Side-chain swaps in a minibinder against a Pseudomonas SmpA/OmlA lipoprotein

Target, the SmpA/OmlA domain-containing lipoprotein of Pseudomonas sp. ICMP 460: MLVLTGCSVIERVATLMAFGDHPVYVKAAEAASIQQDLLAIQQPDRVTPAGGGASQCFDYTLRNKSKTRSFYVAFTETAGVSAYGFSKCAKT

Starting binder, 66 residues: DSEEEEILYRFAIKRLIKYVAEYRANRGSKEAERKLRFAIDLVMTFLSDDDGNIFNFYYFFLSLLA

The two are predicted to dock like this:
Amino acid sequence: MLVLTGCSVIERVATLMAFGDHPVYVKAAEAASIQQDLLAIQQPDRVTPAGGGASQCFDYTLRNKSKTRSFYVAFTETAGVSAYGFSKCAKT
Amino acid sequence: DSEEEEILYRFAIKRLIKYVAEYRANRGSKEAERKLRFAIDLVMTFLSDDDGNIFNFYYFFLSLLA
Repeated sequence: MLVLTGCSVIERVATLMAFGDHPVYVKAAEAASIQQDLLAIQQPDRVTPAGGGASQCFDYTLRNKSKTRSFYVAFTETAGVSAYGFSKCAKT
Repeated sequence: DSEEEEILYRFAIKRLIKYVAEYRANRGSKEAERKLRFAIDLVMTFLSDDDGNIFNFYYFFLSLLA
């Protein structure tokens, strides 16, 4: 009897509010950030190919006090940030 | 779908309006830009069922403000 769509949105909002000042999120969201900038902040848990070519995707586990959340950052072939989100990299 | 979602959405919209005004008043400020990007991501969480690609909406939204 639970409306999962409503809870999912509230949970996603709560995640963004809890991690919106996390250094990894802030760096991923900055204009012109590149792969090296993310590595300088924190080593990813896993690196996977992102789509075709030499693109890469970093998986992180972000921590804020007692909360943890998956977070990914995807890069273009030129190492610029192309996407990010509070989920995991897409499958290779 | 709930009263809680409606309240949070109204809060997100108010924050977005505030940070747009601050961005316009402080062009070039990295802090104002960071706050605006966060507010856009927050609002887009309510408007999108896809939680995997936040980045594209920020640049699209900025192009509308230019």

The site spanned a largely hydrophobic helical stretch of the target from Val9 to Met17, the region from Tyr25 to Ala31, and a strand around Tyr84. The binder met it mainly with its second helix and the following loop. All structures and binding outcomes here were computed, and none was measured. Every swap was in the binder, and each mutant was compared with the parent sequence, the best design up to that point.

For the mutant with glutamate 5 to glutamine and arginine 34 to leucine, predicted binding deteriorated. In the first helix, Gln5 lay against target Val9, whereas the glutamate had lain against Ile10. In the second, Leu34 kept the arginine's contact with target Val26. Binder Ile54 also lost its backbone hydrogen bond to target Tyr84, so removing the two charges may have disturbed the fit farther away.

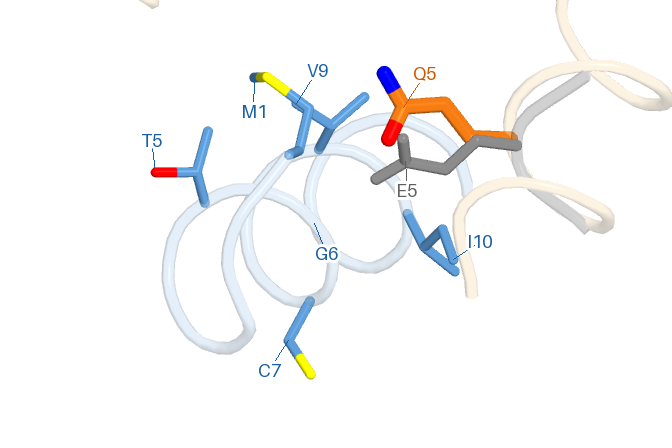
Glutamate 5 to glutamine near target Val9 and Ile10, with the old side chain gray, the new one orange and target residues blue. In every panel, a dashed line is a polar contact in that particular model; the description keeps to bonds found in a majority of the models.

Under serine 48 to glycine, isoleucine 54 to alanine, phenylalanine 55 to histidine and asparagine 56 to arginine, modelled binding was impaired. No reliable pose emerged. In the parent's loop, Ser48 had hydrogen-bonded to target Arg12, while Ile54 and Phe55 had covered the target strand around Tyr84. Losing that much hydrophobic surface at once was a possible cause.

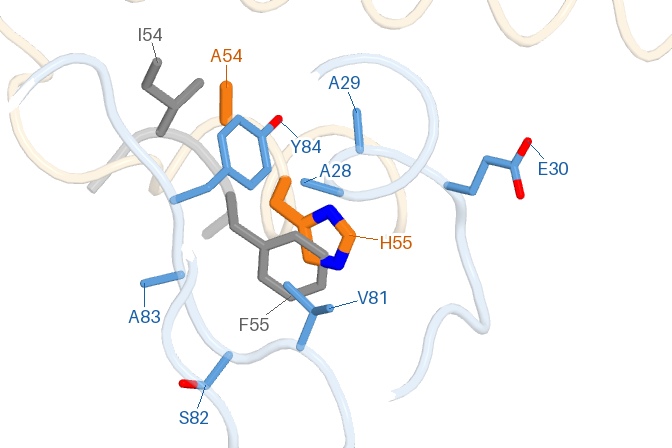
Phenylalanine 55 to histidine and isoleucine 54 to alanine, with target Ala28 to Glu30 and Val81 to Tyr84.

The combination of arginine 37 to glutamine, phenylalanine 46 to alanine, aspartate 50 to proline and phenylalanine 55 to histidine was predicted to be unfavorable for binding. This mutant could not be placed with confidence. Arg37 had hydrogen-bonded to the backbone of target Ala29, and Phe46 had rested on target Val9 and Val13. Alanine could hardly cover both valines, though any of the swaps may have contributed.

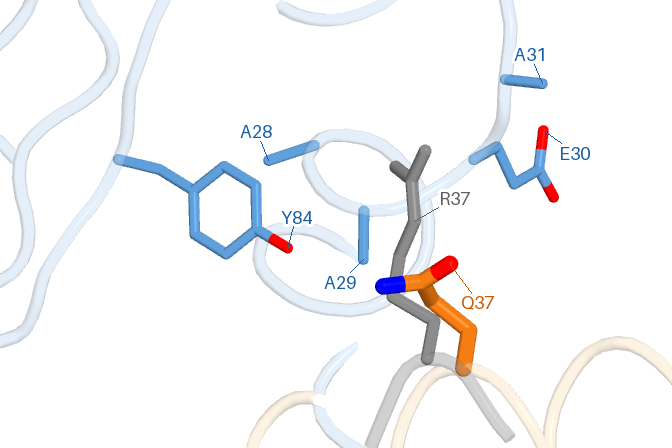
Arginine 37 to glutamine, with target Ala28 to Ala31 and Tyr84.

Following asparagine 53 to aspartate and phenylalanine 55 to histidine, the binder was expected to bind about as tightly as the parent sequence, which was retained. Asp53 gained a hydrogen bond to target Tyr72, His55 only grazed the strand, and binder Thr45 lost its hydrogen bond to target Arg12. Gains and losses may have cancelled. Histidine at 55 was evidently tolerable, at least beside Asp53.

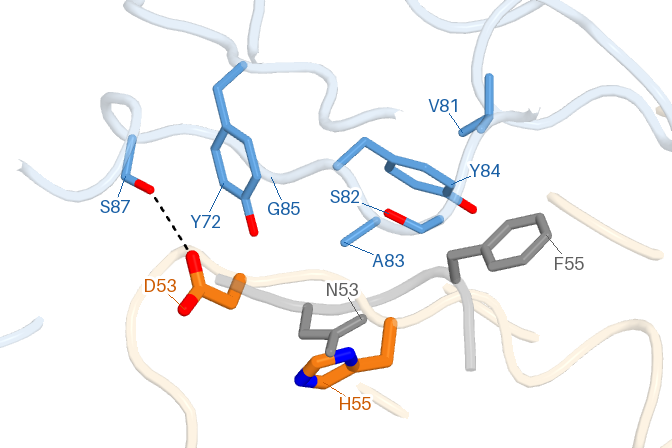
Phenylalanine 55 to histidine and asparagine 53 to aspartate, with target Tyr72 and the strand around Tyr84.

Bearing aspartate 41 to isoleucine, phenylalanine 46 to alanine, phenylalanine 55 to histidine and tyrosine 59 to arginine, the binder was predicted to bind far less strongly. Its placement was uncertain. Asp41, in the second helix, had hydrogen-bonded to target Tyr25 and Tyr84. A carboxylate suits tyrosine hydroxyls, and isoleucine offers them no partner, but the Phe46 ring had also been removed.

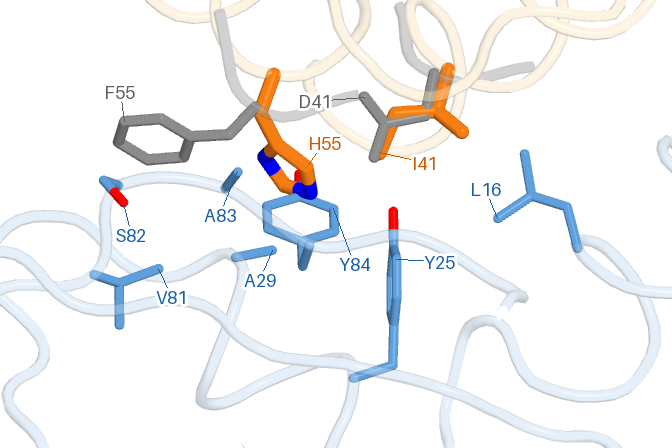
Phenylalanine 55 to histidine and aspartate 41 to isoleucine, laid onto the parent pose near target Tyr25 and Tyr84.

For the mutant with aspartate 41 to phenylalanine and leucine 42 to methionine, computed binding deteriorated sharply. There was no trustworthy pose to inspect. Leu42 had sat on target Val13 and Leu16, and methionine at least kept it hydrophobic. The likelier culprit seemed to be the bulky ring at 41, which could not replace the aspartate's hydrogen bonds.

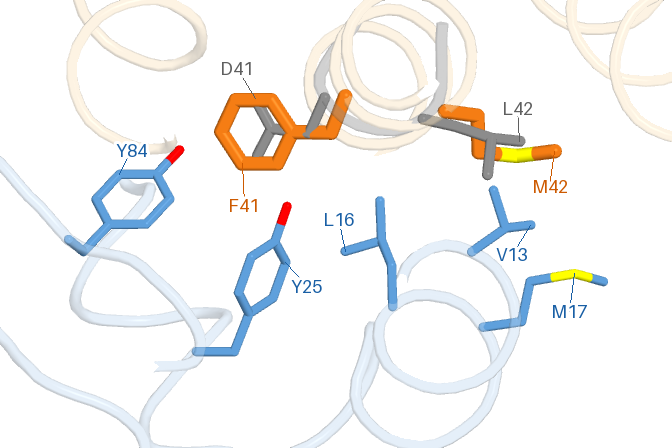
Aspartate 41 to phenylalanine and leucine 42 to methionine, laid onto the parent pose near target Val13, Leu16, Tyr25 and Tyr84.

Under glutamate 5 to aspartate and arginine 37 to phenylalanine, predicted binding was impaired. The shorter Asp5 scarcely reached target Ile10. Phe37 lay across target Ala29, Glu30 and Ala31 but lacked the arginine's hydrogen bond to the Ala29 backbone. Either loss could have mattered.

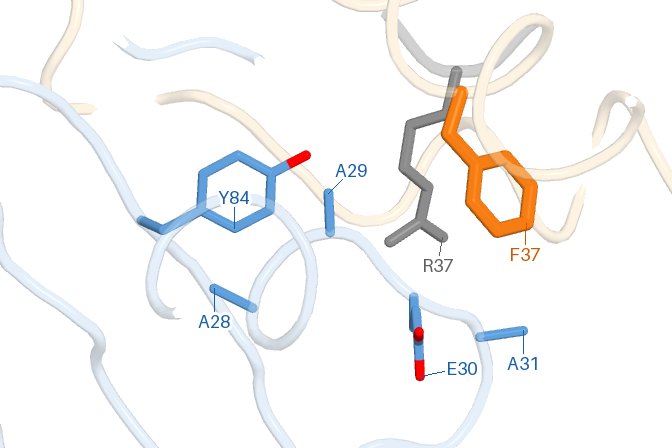
Arginine 37 to phenylalanine, with target Ala28 to Ala31 and Tyr84.

Together, glutamate 33 to isoleucine, leucine 42 to glutamate, asparagine 53 to aspartate and isoleucine 54 to valine were modelled as highly unfavorable for binding. No dependable complex formed. Glu33 had been peripheral, Asp53 had been tolerated before, and valine was a conservative change. Suspicion therefore fell on Glu42, a charge where leucine had met hydrophobic target Val13 and Leu16.

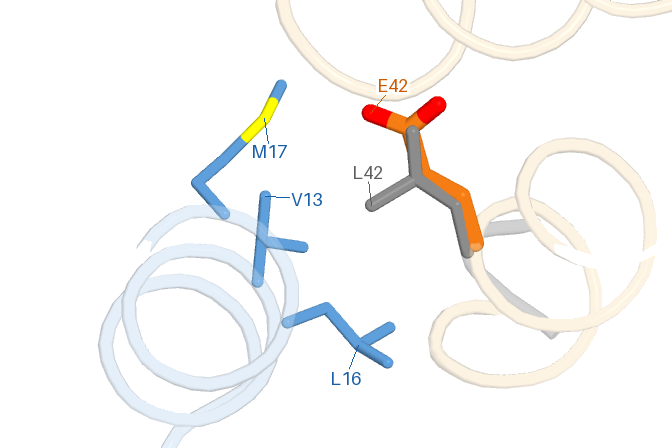
Leucine 42 to glutamate, with target Val13, Leu16 and Met17.

Following arginine 37 to leucine, aspartate 50 to glutamate, aspartate 51 to proline and phenylalanine 55 to alanine, the binder was expected to bind less tightly. Leu37 touched target Ala29 without hydrogen-bonding to it. Glu50 found no stable partner, Pro51 gave up the aspartate's contact with target Arg12, and Ala55 only brushed the strand. Binder Ile54 lost its backbone bond to target Tyr84. A new contact between binder Asp41 and target Leu16 apparently did not compensate.

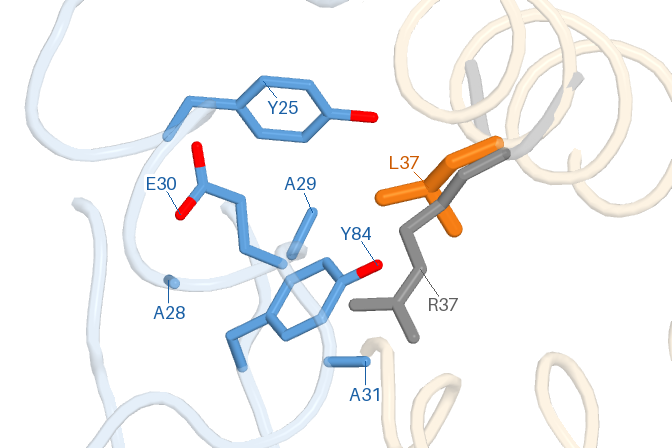
Arginine 37 to leucine, with target Tyr25, Ala28 to Ala31 and Tyr84.

Bearing serine 48 to glycine and aspartate 49 to glutamate, the binder was predicted to bind less strongly. Its pose was unresolved. Both loop residues had been near target Arg12, with Ser48 bonding to it through the backbone. Glycine retains those backbone atoms and glutamate retains the charge, so the contacts did not explain the decline.

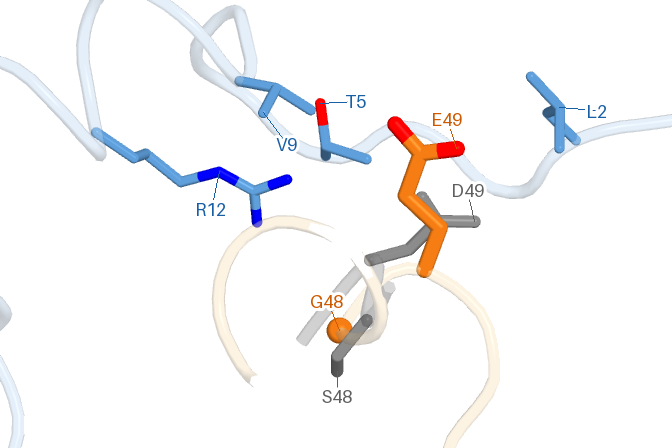
Aspartate 49 to glutamate and serine 48 to glycine, with target Leu2, Thr5, Val9 and Arg12.

For the mutant with arginine 37 to glutamine and aspartate 51 to leucine, predicted binding improved, and it became the parent sequence. The pose shifted. Gln37 stayed against target Ala29, but its hydrogen bond went to target Tyr84. Where Asp51 had touched target Arg12, Leu51 lay on target Tyr84 and Phe86 and took over the backbone bond to Tyr84 from binder Ile54. Binder Phe38 reached target Tyr25, binder Asp49 formed a salt bridge with target Arg12, and binder Asp50 hydrogen-bonded to target Tyr72. Leucine plausibly suited the aromatic strand, although neither swap was tested alone.

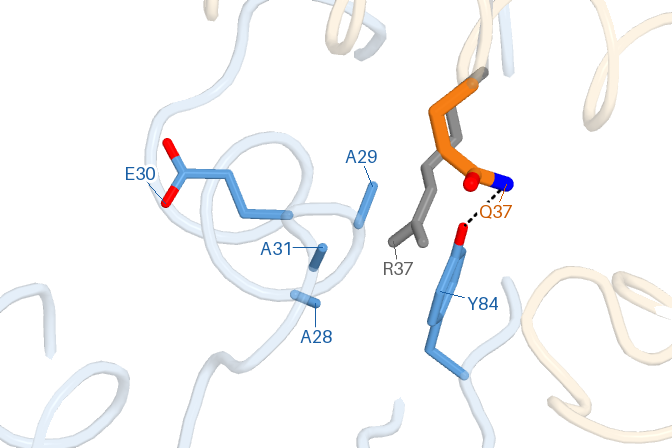
Arginine 37 to glutamine, with target Ala28 to Ala31 and Tyr84.

Under glutamine 37 to arginine and aspartate 41 to serine, modelled binding was severely impaired. No convincing pose remained. Both parent residues had hydrogen-bonded to target Tyr84, and Asp41 to target Tyr25 as well. Since arginine had served in the starting binder, the serine was the stronger suspect: although polar, it was uncharged and perhaps too short to bridge the tyrosines.

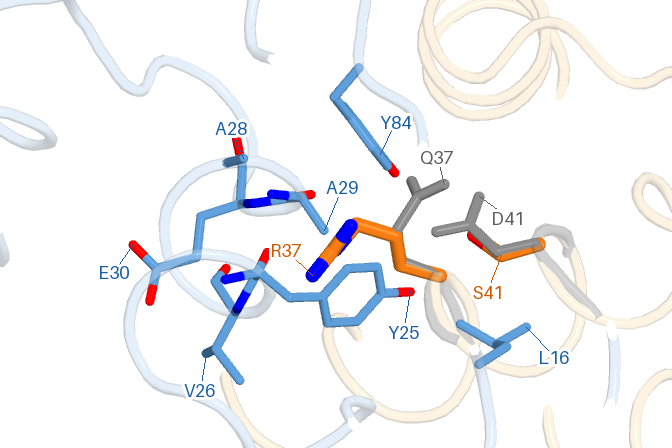
Glutamine 37 to arginine and aspartate 41 to serine, laid onto the parent pose near target Tyr25, Ala29 and Tyr84.

The pairing of glutamate 33 to arginine and leucine 65 to isoleucine was computed to be favorable for binding, and both swaps were carried forward. Glu33 had made no lasting contact, and Arg33 only skimmed target Ala29 and Ala31. Position 65, in the third helix, stayed off the target, while binder Asn53 gained contact with target Ala83. A positive charge may have suited nearby target Glu30, but the contacts explained little of the gain.

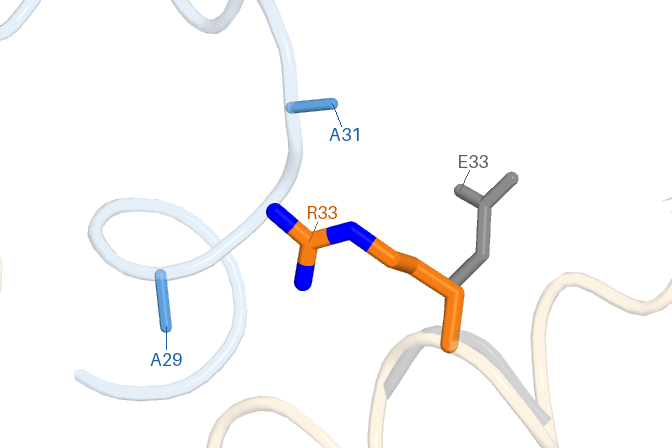
Glutamate 33 to arginine, with target Ala29 and Ala31.

Following glutamate 5 to aspartate, leucine 8 to phenylalanine, arginine 33 to glycine and aspartate 50 to serine, the binder was expected to bind much less tightly. It had no well-defined pose. Glu5 had touched target Ile10, Leu8 had fitted against target Ile10 and Val13, and Asp50 had hydrogen-bonded to target Tyr72. Crowding by Phe8, weakening of the helix by Gly33 and loss of the Asp50 bond were all possible causes.

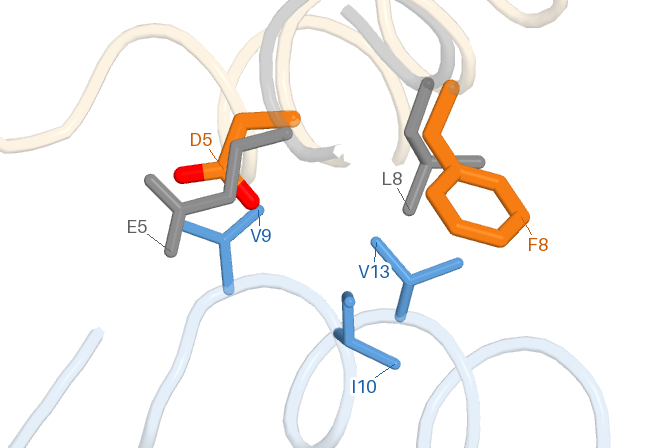
Glutamate 5 to aspartate and leucine 8 to phenylalanine, with target Val9, Ile10 and Val13.

Bearing leucine 8 to valine and phenylalanine 46 to tryptophan, the binder was predicted to bind less strongly. Val8 kept contact with target Val13 but no longer reached Ile10. The larger Trp46 met the same target residues as phenylalanine, Val9 and Val13, and binder Asn53 came away from target Ala83. Side-chain size appeared to matter on this patch, since both swaps were hydrophobic.

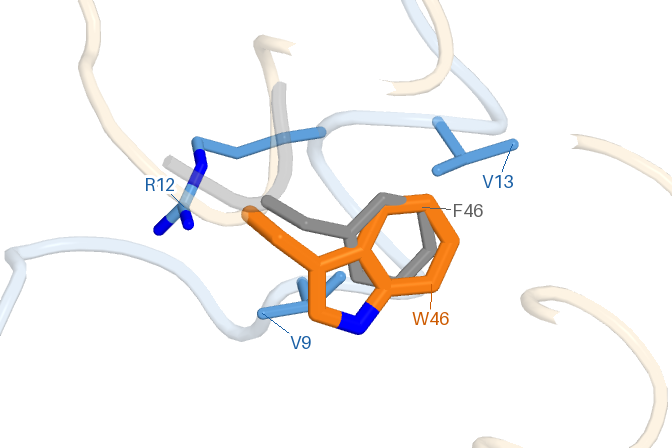
Phenylalanine 46 to tryptophan, with target Val9, Arg12 and Val13.

For the mutant with phenylalanine 11 to arginine, alanine 12 to leucine, serine 48 to glycine and isoleucine 54 to serine, predicted binding improved, and the swaps were kept. Position 11 stayed clear of the target, while Leu12 reached target Val13, which alanine had not. Gly48 lost the backbone bond to target Arg12, and Ser54 let go of target Ser82. Elsewhere in the binder, Arg33 settled on target Ala31, Leu42 traded target Val13 for Met17, and the Gly52 backbone bonded to target Tyr84. Binder Arg34 left target Val26, and binder Asp49 lost its salt bridge. The added packing by Leu12 may have outweighed these losses, but no swap was isolated. Gly48 had also appeared in poorer mutants, so its effect remained unclear.

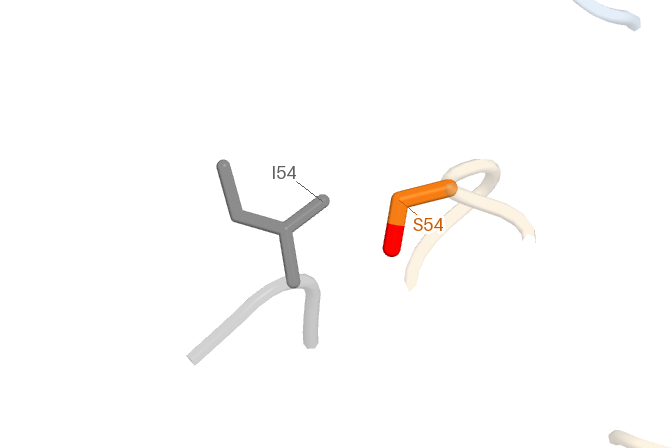
Isoleucine 54 to serine, with the old binder laid onto the new pose and no target residue close enough to draw.

This mutant was the best overall, with a confidently modelled interface and far better predicted binding than the start. It carried Arg11, Leu12, Arg33, Gln37, Gly48, Leu51, Ser54 and Ile65.

Final binder: DSEEEEILYRRLIKRLIKYVAEYRANRGSKEARRKLQFAIDLVMTFLGDDLGNSFNFYYFFLSLIA

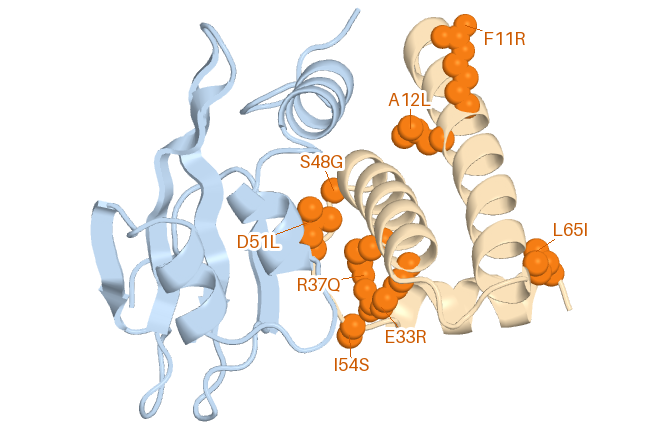
The whole final complex, with the target pale blue, the binder pale orange and side chains that differ from the start as orange spheres.

The predictions favored a binder that covered the target's hydrophobic stretch from Val9 to Gly20, using leucines at 8, 12 and 42, phenylalanines at 38 and 46, and Thr45, which also bonded through the backbone to target Arg12. Beside that patch, they favored Asp41 bridging target Tyr25 and Tyr84, as every mutant lacking it fared far worse. The favored loop held target Tyr84 with hydrophobic Leu51 and backbone bonds from 51 and 52, while binder Asn53 bonded to the backbone of target Glu30. At the rim, the best model had binder Glu5 on target Ile10, Gln37 on target Ala29, and Arg34 in a salt bridge with target Asp21.

Because swaps always came in groups, the cautions were inferences. The predictions argued against replacing the binder's Asp41, putting a charge at 42, resizing Leu8 or Phe46, altering Glu5, or making position 37 purely hydrophobic.